# Shaping a minibinder for a DUF3617 protein

A phenylalanine sits in a loop of the target, with methionines scattered around it. This greasy surface belongs to a DUF3617 domain-containing protein from Rhizorhapis, and a 67-residue minibinder is modelled against it. All structures and binding outcomes here come from computation, not measurement.

Target sequence: MKALIVTAASGVLLLSACGKGQDNGTPMSADDVAKKVQAVKLTPGQWETTVQILDVKMEGLPEGAPTGMMNNMIGTKTTVKSCISREQAEKPNADFLAAQKNANCSYSSFDMTGGLIKAAMTCKGKNQPGELKMNMTGKYGADSYEMNQETNMSGFQKGMSMAMKSKVTGRHIGNCPPGSEGAAAGGV

Starting binder: ENELKRFFKAVFEGRLAKAEVYDEDGNLVHEFDTKKTPSGEFLFKIVQVYIYLLASDTYTLKFYVED

That phenylalanine is the target's Phe156. The binder's helix 1 lies against it, while helix 2 stretches from target Thr78 to Gln128. Each variant is compared with the parent, the best design so far. Replacements are always in the binder.

## 1. Lys5Gln and His30Ser

Lys5, in helix 1, rests against target Gln157, while His30, in strand 2, has no lasting target contact. What do glutamine and serine change?

Result: The variant is predicted to bind better and becomes the parent. Gln5 still touches Gln157 and adds a hydrogen bond to the target's Phe156 backbone; Ser30 makes no steady contact. The new bond may help, though neither replacement is tested alone.

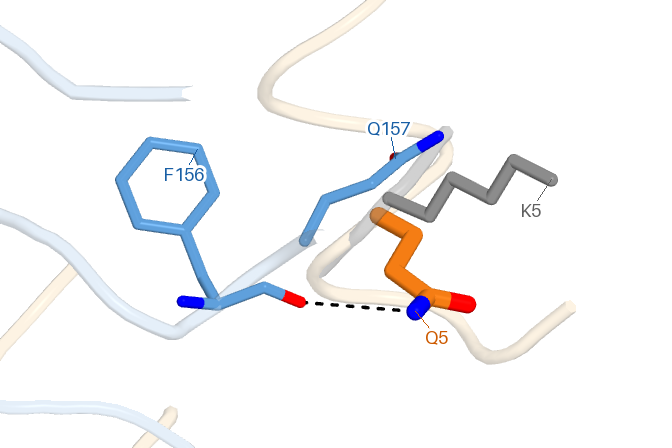
Lys5Gln beside target Phe156 and Gln157, with the old side chain gray, the new one orange and target residues blue. In every panel, a dashed line is a polar contact in that particular model; the text goes by what most predictions agree on, which may be fewer bonds.

## 2. Glu13Ser, Ser39Leu, Phe42Tyr and Tyr50Phe

Glu13, in helix 1, grazes the target's Pro62 loop. In helix 2, Ser39 and Phe42 touch target Met73, and Tyr50 lies against Leu132, Met153 and Phe156, hydrogen-bonding to the Glu131 and Ser154 backbone. How do these four replacements fare?

Result: The modelled interaction gets much weaker. Leu39 reaches additional target residues, and Ser13 and Tyr42 change little. Phe50 keeps its packing but, lacking a hydroxyl, loses the hydrogen bonds. That loss is a plausible, unisolated cause.

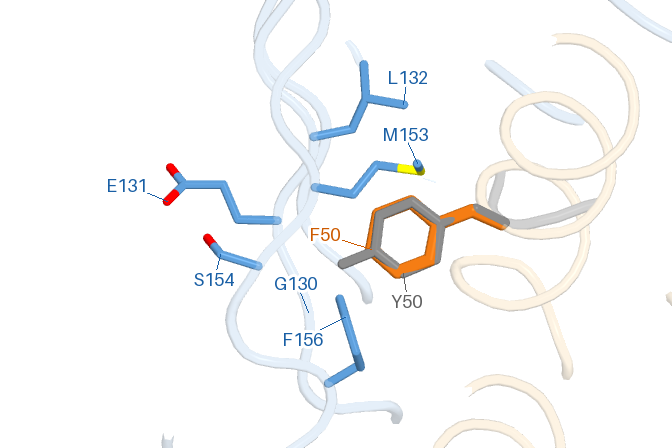
Tyr50Phe among target Glu131, Leu132, Met153, Ser154 and Phe156.

## 3. Ile51Gln

Ile51, in helix 2, nestles against target Phe96, Ala99, Gln100 and Leu132. Does a polar amide suit this spot?

Result: The calculation disfavors it. Of those partners, Gln51 keeps only Leu132, and the binder shifts. In this parent, glutamine probably fills the largely nonpolar patch less well.

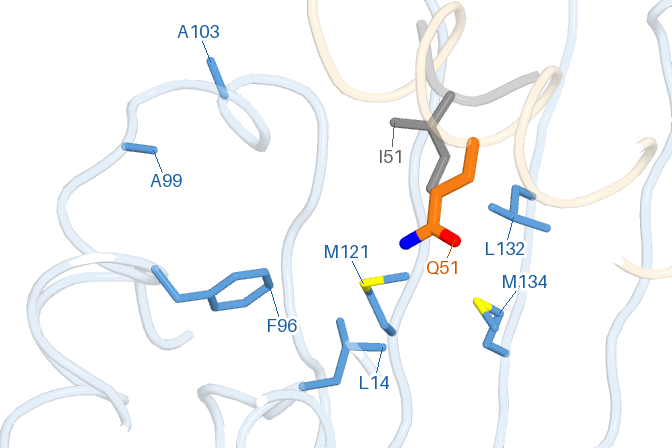
Ile51Gln near target Phe96, Ala99 and Leu132.

## 4. Phe44Pro

Phe44, in helix 2, presses on target Val51, Gln149 and Val168. What happens with proline?

Result: This variant is predicted to bind worse. Pro44 touches target Ile53 instead, the binder moves, and Gln5 loses its bond to Phe156. Removing the large ring may leave a gap that this parent cannot make up for.

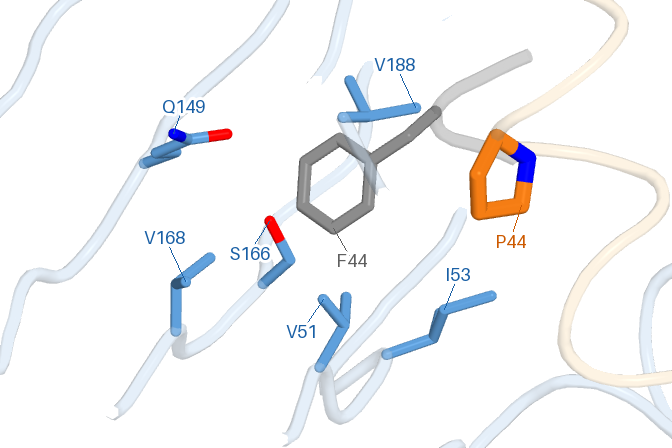
Phe44Pro near target Val51, Ile53, Gln149 and Val168.

## 5. Glu13Ala, Leu28Phe, Phe42Leu and Asp57Tyr

Glu13 skims the target, loop residue Leu28 has no steady partner, and Phe42 touches target Met73. Asp57, in the loop after helix 2, hydrogen-bonds to target Asn127. Where does this combination lead?

Result: It is far less likely to bind, by the model, and no reliable placement emerges. Losing Asp57's hydrogen bond could contribute, but there are no trustworthy contacts to check.

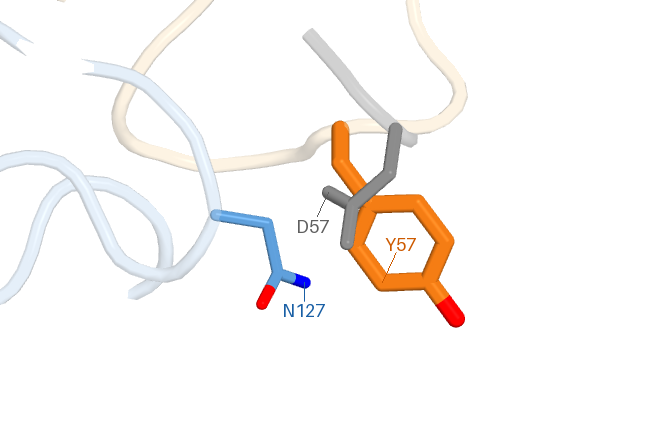
Asp57Tyr beside target Asn127, with the variant laid onto the parent's pose.

## 6. Phe8Met, Glu41Leu, Phe44Pro and Ile51Gln

Phe8, in helix 1, contacts target Met153 and Phe156, while Glu41, in helix 2, only brushes Ala3. Phe44 and Ile51 sit as before. What do these replacements do together?

Result: The modelled interaction gets stronger, and all four carry forward. Met8 keeps the ring's partners, Leu41 settles on target Val51 and Thr78, Pro44 meets Ile53, and Gln51 touches Leu132. The binder shifts, bringing its Phe12 onto Phe156.

Two of these replacements were disfavored alone. Perhaps the new position accommodates them, but the credit belongs to the combination.

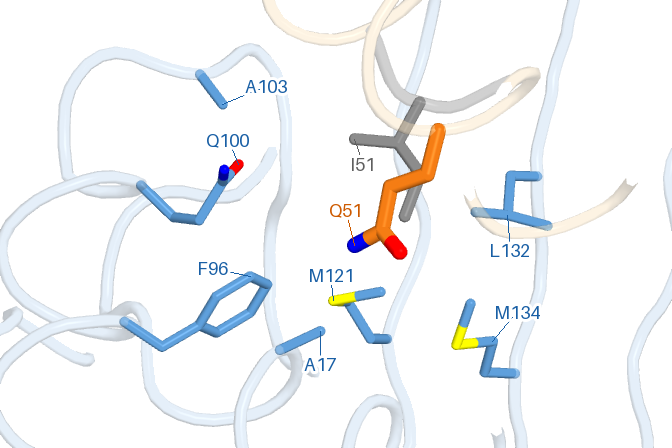
Ile51Gln near target Phe96, Gln100 and Leu132.

## 7. Phe12Met and Gln48Met

Phe12, in helix 1, lies among target Met58, Leu61, Phe156, Met160 and Met162. Gln48, in helix 2, skims Val6 and Thr7. Do methionines suit a methionine-rich target?

Result: The pair is disfavored by the calculation. The binder shifts, Met12 moves to target Met69 and Met70, and Met48 touches Ala8. A flexible chain may hold the pocket less well than a ring, although Met48 could share the blame.

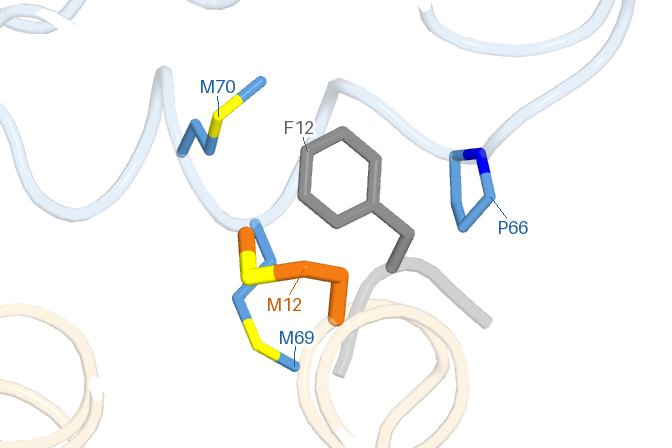
Phe12Met near target Pro66, Met69 and Met70, with the old binder laid onto the new pose.

## 8. Leu53Ile

Leu53, late in helix 2, hydrogen-bonds through its backbone to target Gln128. Does moving a side-chain branch matter?

Result: The variant is predicted to bind better and becomes the parent. Ile53 keeps the bond, while binder Leu54 and Ala55 gain backbone-to-backbone hydrogen bonds with target Lys126 and Asn104. Isoleucine seems to act indirectly, by adjusting the helix end.

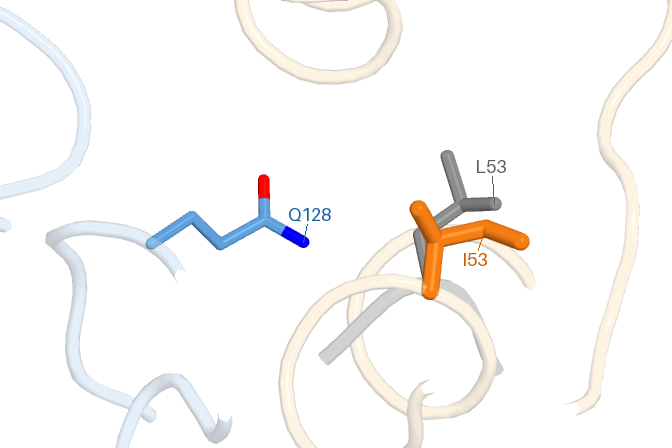
Leu53Ile beside target Gln128.

## 9. Leu28Ser and Leu43Val

Leu28 now grazes target Met1. Leu43, in helix 2, contacts Val56, Met70, Met73, Met162 and Met164. What is the effect of shrinking both?

Result: Predicted binding is about the same, so the parent stays. Ser28 has no steady contact, and Val43 keeps every partner except Met70. A smaller hydrophobic residue appears adequate here.

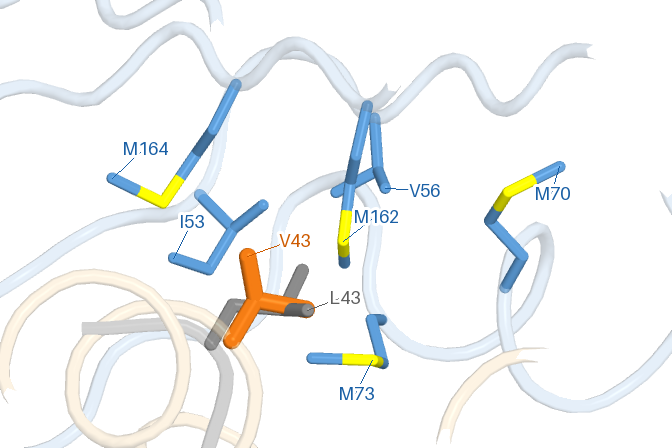
Leu43Val among target Val56, Met70, Met73, Met162 and Met164.

## 10. Gln51Pro

Gln51 touches target Leu132. How does proline behave at this point in helix 2?

Result: The calculation strongly disfavors it. Pro51 meets target Ala103 and Cys123, the binder shifts, and Phe12 leaves Gly60 and Leu61. Proline cannot donate a helical hydrogen bond, which may matter more here than at position 44, nearer the helix start.

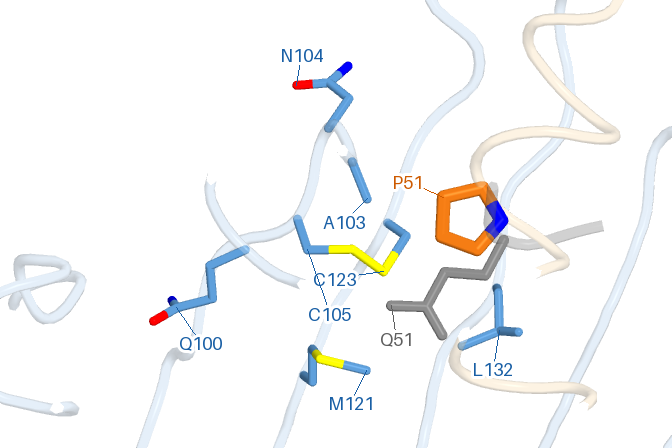
Gln51Pro near target Ala103, Cys123 and Leu132.

## 11. Lys9Ile, Phe12Trp, Val29Phe and Gly40Ala

In helix 1, Lys9 lies along target Gln157 and Met160, and Phe12 fills its pocket. Val29, in strand 2, has no steady contact, and Gly40, in helix 2, skims target Thr78. What follows from this mostly bulkier set?

Result: The variant is predicted to bind much worse. Ile9 only brushes its partners, and Trp12 loses target Phe156 and Met162. Phe29 grazes target Leu4, and Ala40 meets Thr76, Lys77 and Thr78. Tryptophan may be too large for the pocket, but its effect is not isolated.

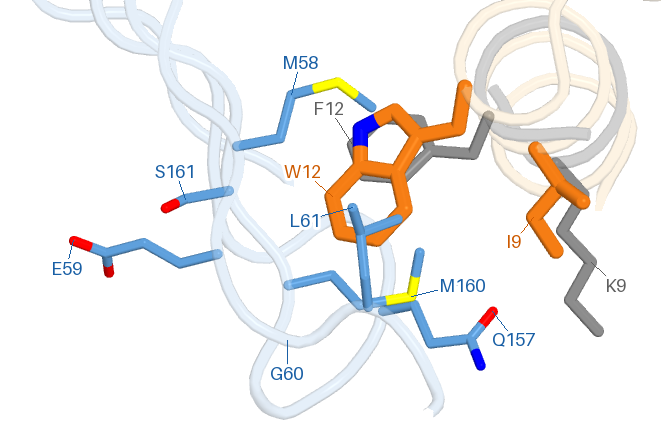
Phe12Trp and Lys9Ile near target Met58, Leu61, Gln157 and Met160.

## 12. Leu43Val, Lys45Met, Leu54Arg and Tyr59Ile

In helix 2, Leu43 sits among target methionines, Lys45 skims Ile5, and Leu54 lies against Lys124, Gly125, Gly130, Glu131 and Leu132. Loop residue Tyr59 brushes target Ala98 and Ala99. How does this group perform?

Result: Binding becomes far less likely, by the model, which finds no dependable arrangement. Val43 was tolerated earlier, so suspicion falls elsewhere, particularly on placing a charged arginine in Leu54's close-packed position.

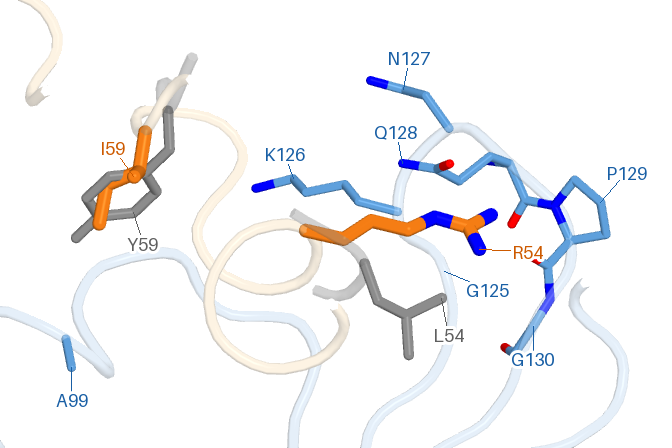
Leu54Arg and Tyr59Ile near target Ala99, Gly125, Lys126 and Gly130, with the variant laid onto the parent's pose.

## 13. Leu41Glu

Leu41 contacts target Ile5, Val51 and Thr78. What does restoring the original glutamate do?

Result: The modelled interaction gets weaker. Glu41 touches Thr78 and bonds to it through the binder backbone, but loses Ile5 and Val51. This single replacement suggests that the patch prefers a hydrophobic partner to a charged one.

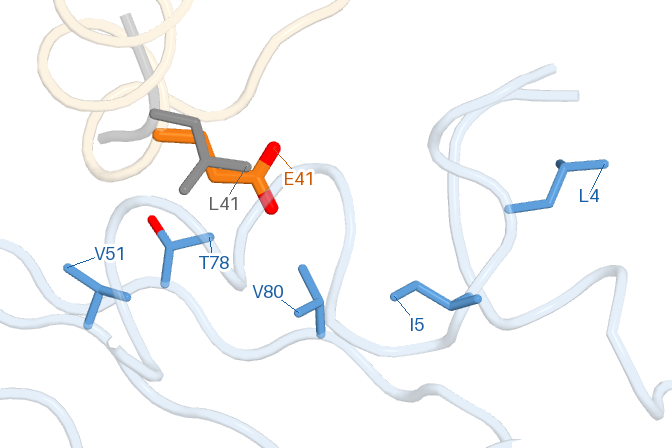
Leu41Glu near target Ile5, Val51 and Thr78.

## 14. Gly40Lys

Gly40 lightly touches target Val51, Ile53 and Thr78. What does a long, charged side chain bring?

Result: The variant is less likely to bind, by the model. Lys40 packs against target Thr76 and Thr78 and hydrogen-bonds to the Lys77 backbone. However, binder Pro38 loses Thr78 and Leu41 loses Val51, so the added bulk may displace useful neighbors.

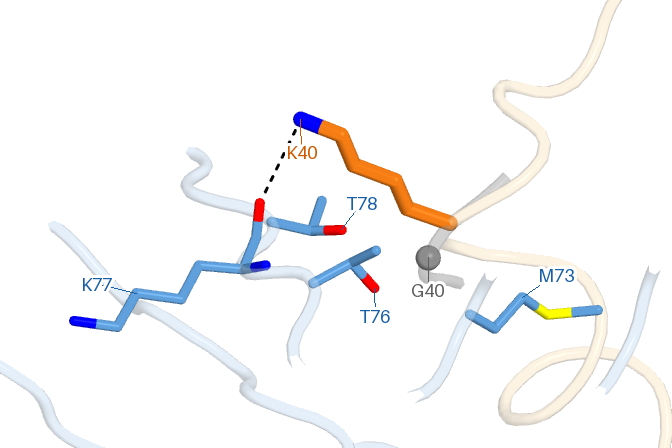
Gly40Lys beside target Thr76, Lys77 and Thr78.

## 15. Ile53Thr

Ile53 bonds through its backbone to target Gln128. Threonine is similarly branched, but smaller and polar. Does the difference count?

Result: The variant is predicted to bind far worse and has no reliable placement. A backbone contact does not explain this; the larger hydrophobic side chain may support the helix end.

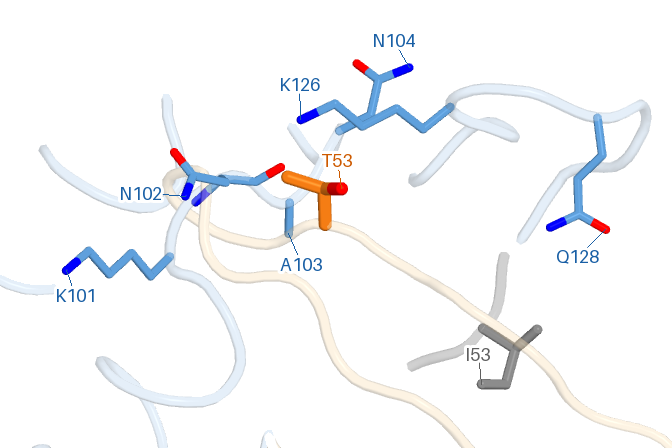
Ile53Thr near target Asn104, Lys126 and Gln128, with the variant laid onto the parent's pose.

## What this target wants

The best design is variant 8, which carries Lys5Gln, Phe8Met, His30Ser, Glu41Leu, Phe44Pro, Ile51Gln and Leu53Ile. It is predicted to bind far better than the start, with a confidently modelled interface.

Final binder: ENELQRFMKAVFEGRLAKAEVYDEDGNLVSEFDTKKTPSGLFLPKIVQVYQYILASDTYTLKFYVED

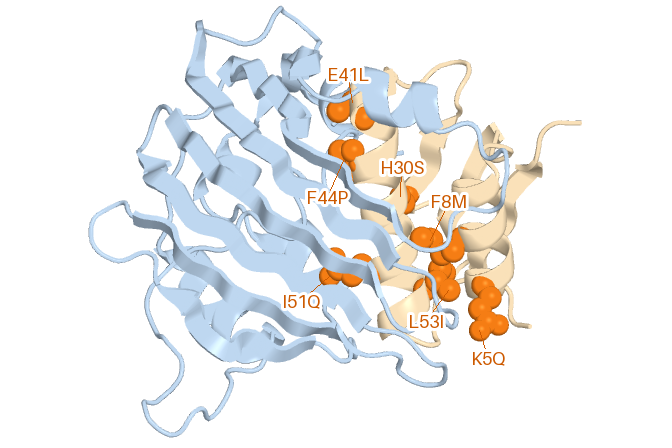
The final complex, with the target pale blue, the binder pale orange and side chains that differ from the start as orange spheres.

The predictions favor hydrophobic packing edged by hydrogen bonds to the target's backbone. In binder helix 1, Phe12 fills the pocket around target Phe156, and Gln5 bonds to its rim. In helix 2, they favor leucine at 41, leucine or valine at 43, and isoleucine at 53. Tyr50's hydroxyl, Leu54's packing and Asp57's hydrogen bond look worth keeping, although these positions, like 12, were changed only in groups.

The calculations disfavor lysine at 40, glutamate at 41, proline at 51 and threonine at 53. Pro44 and Gln51 are favored only as part of a combination, so each should be judged in the design that surrounds it.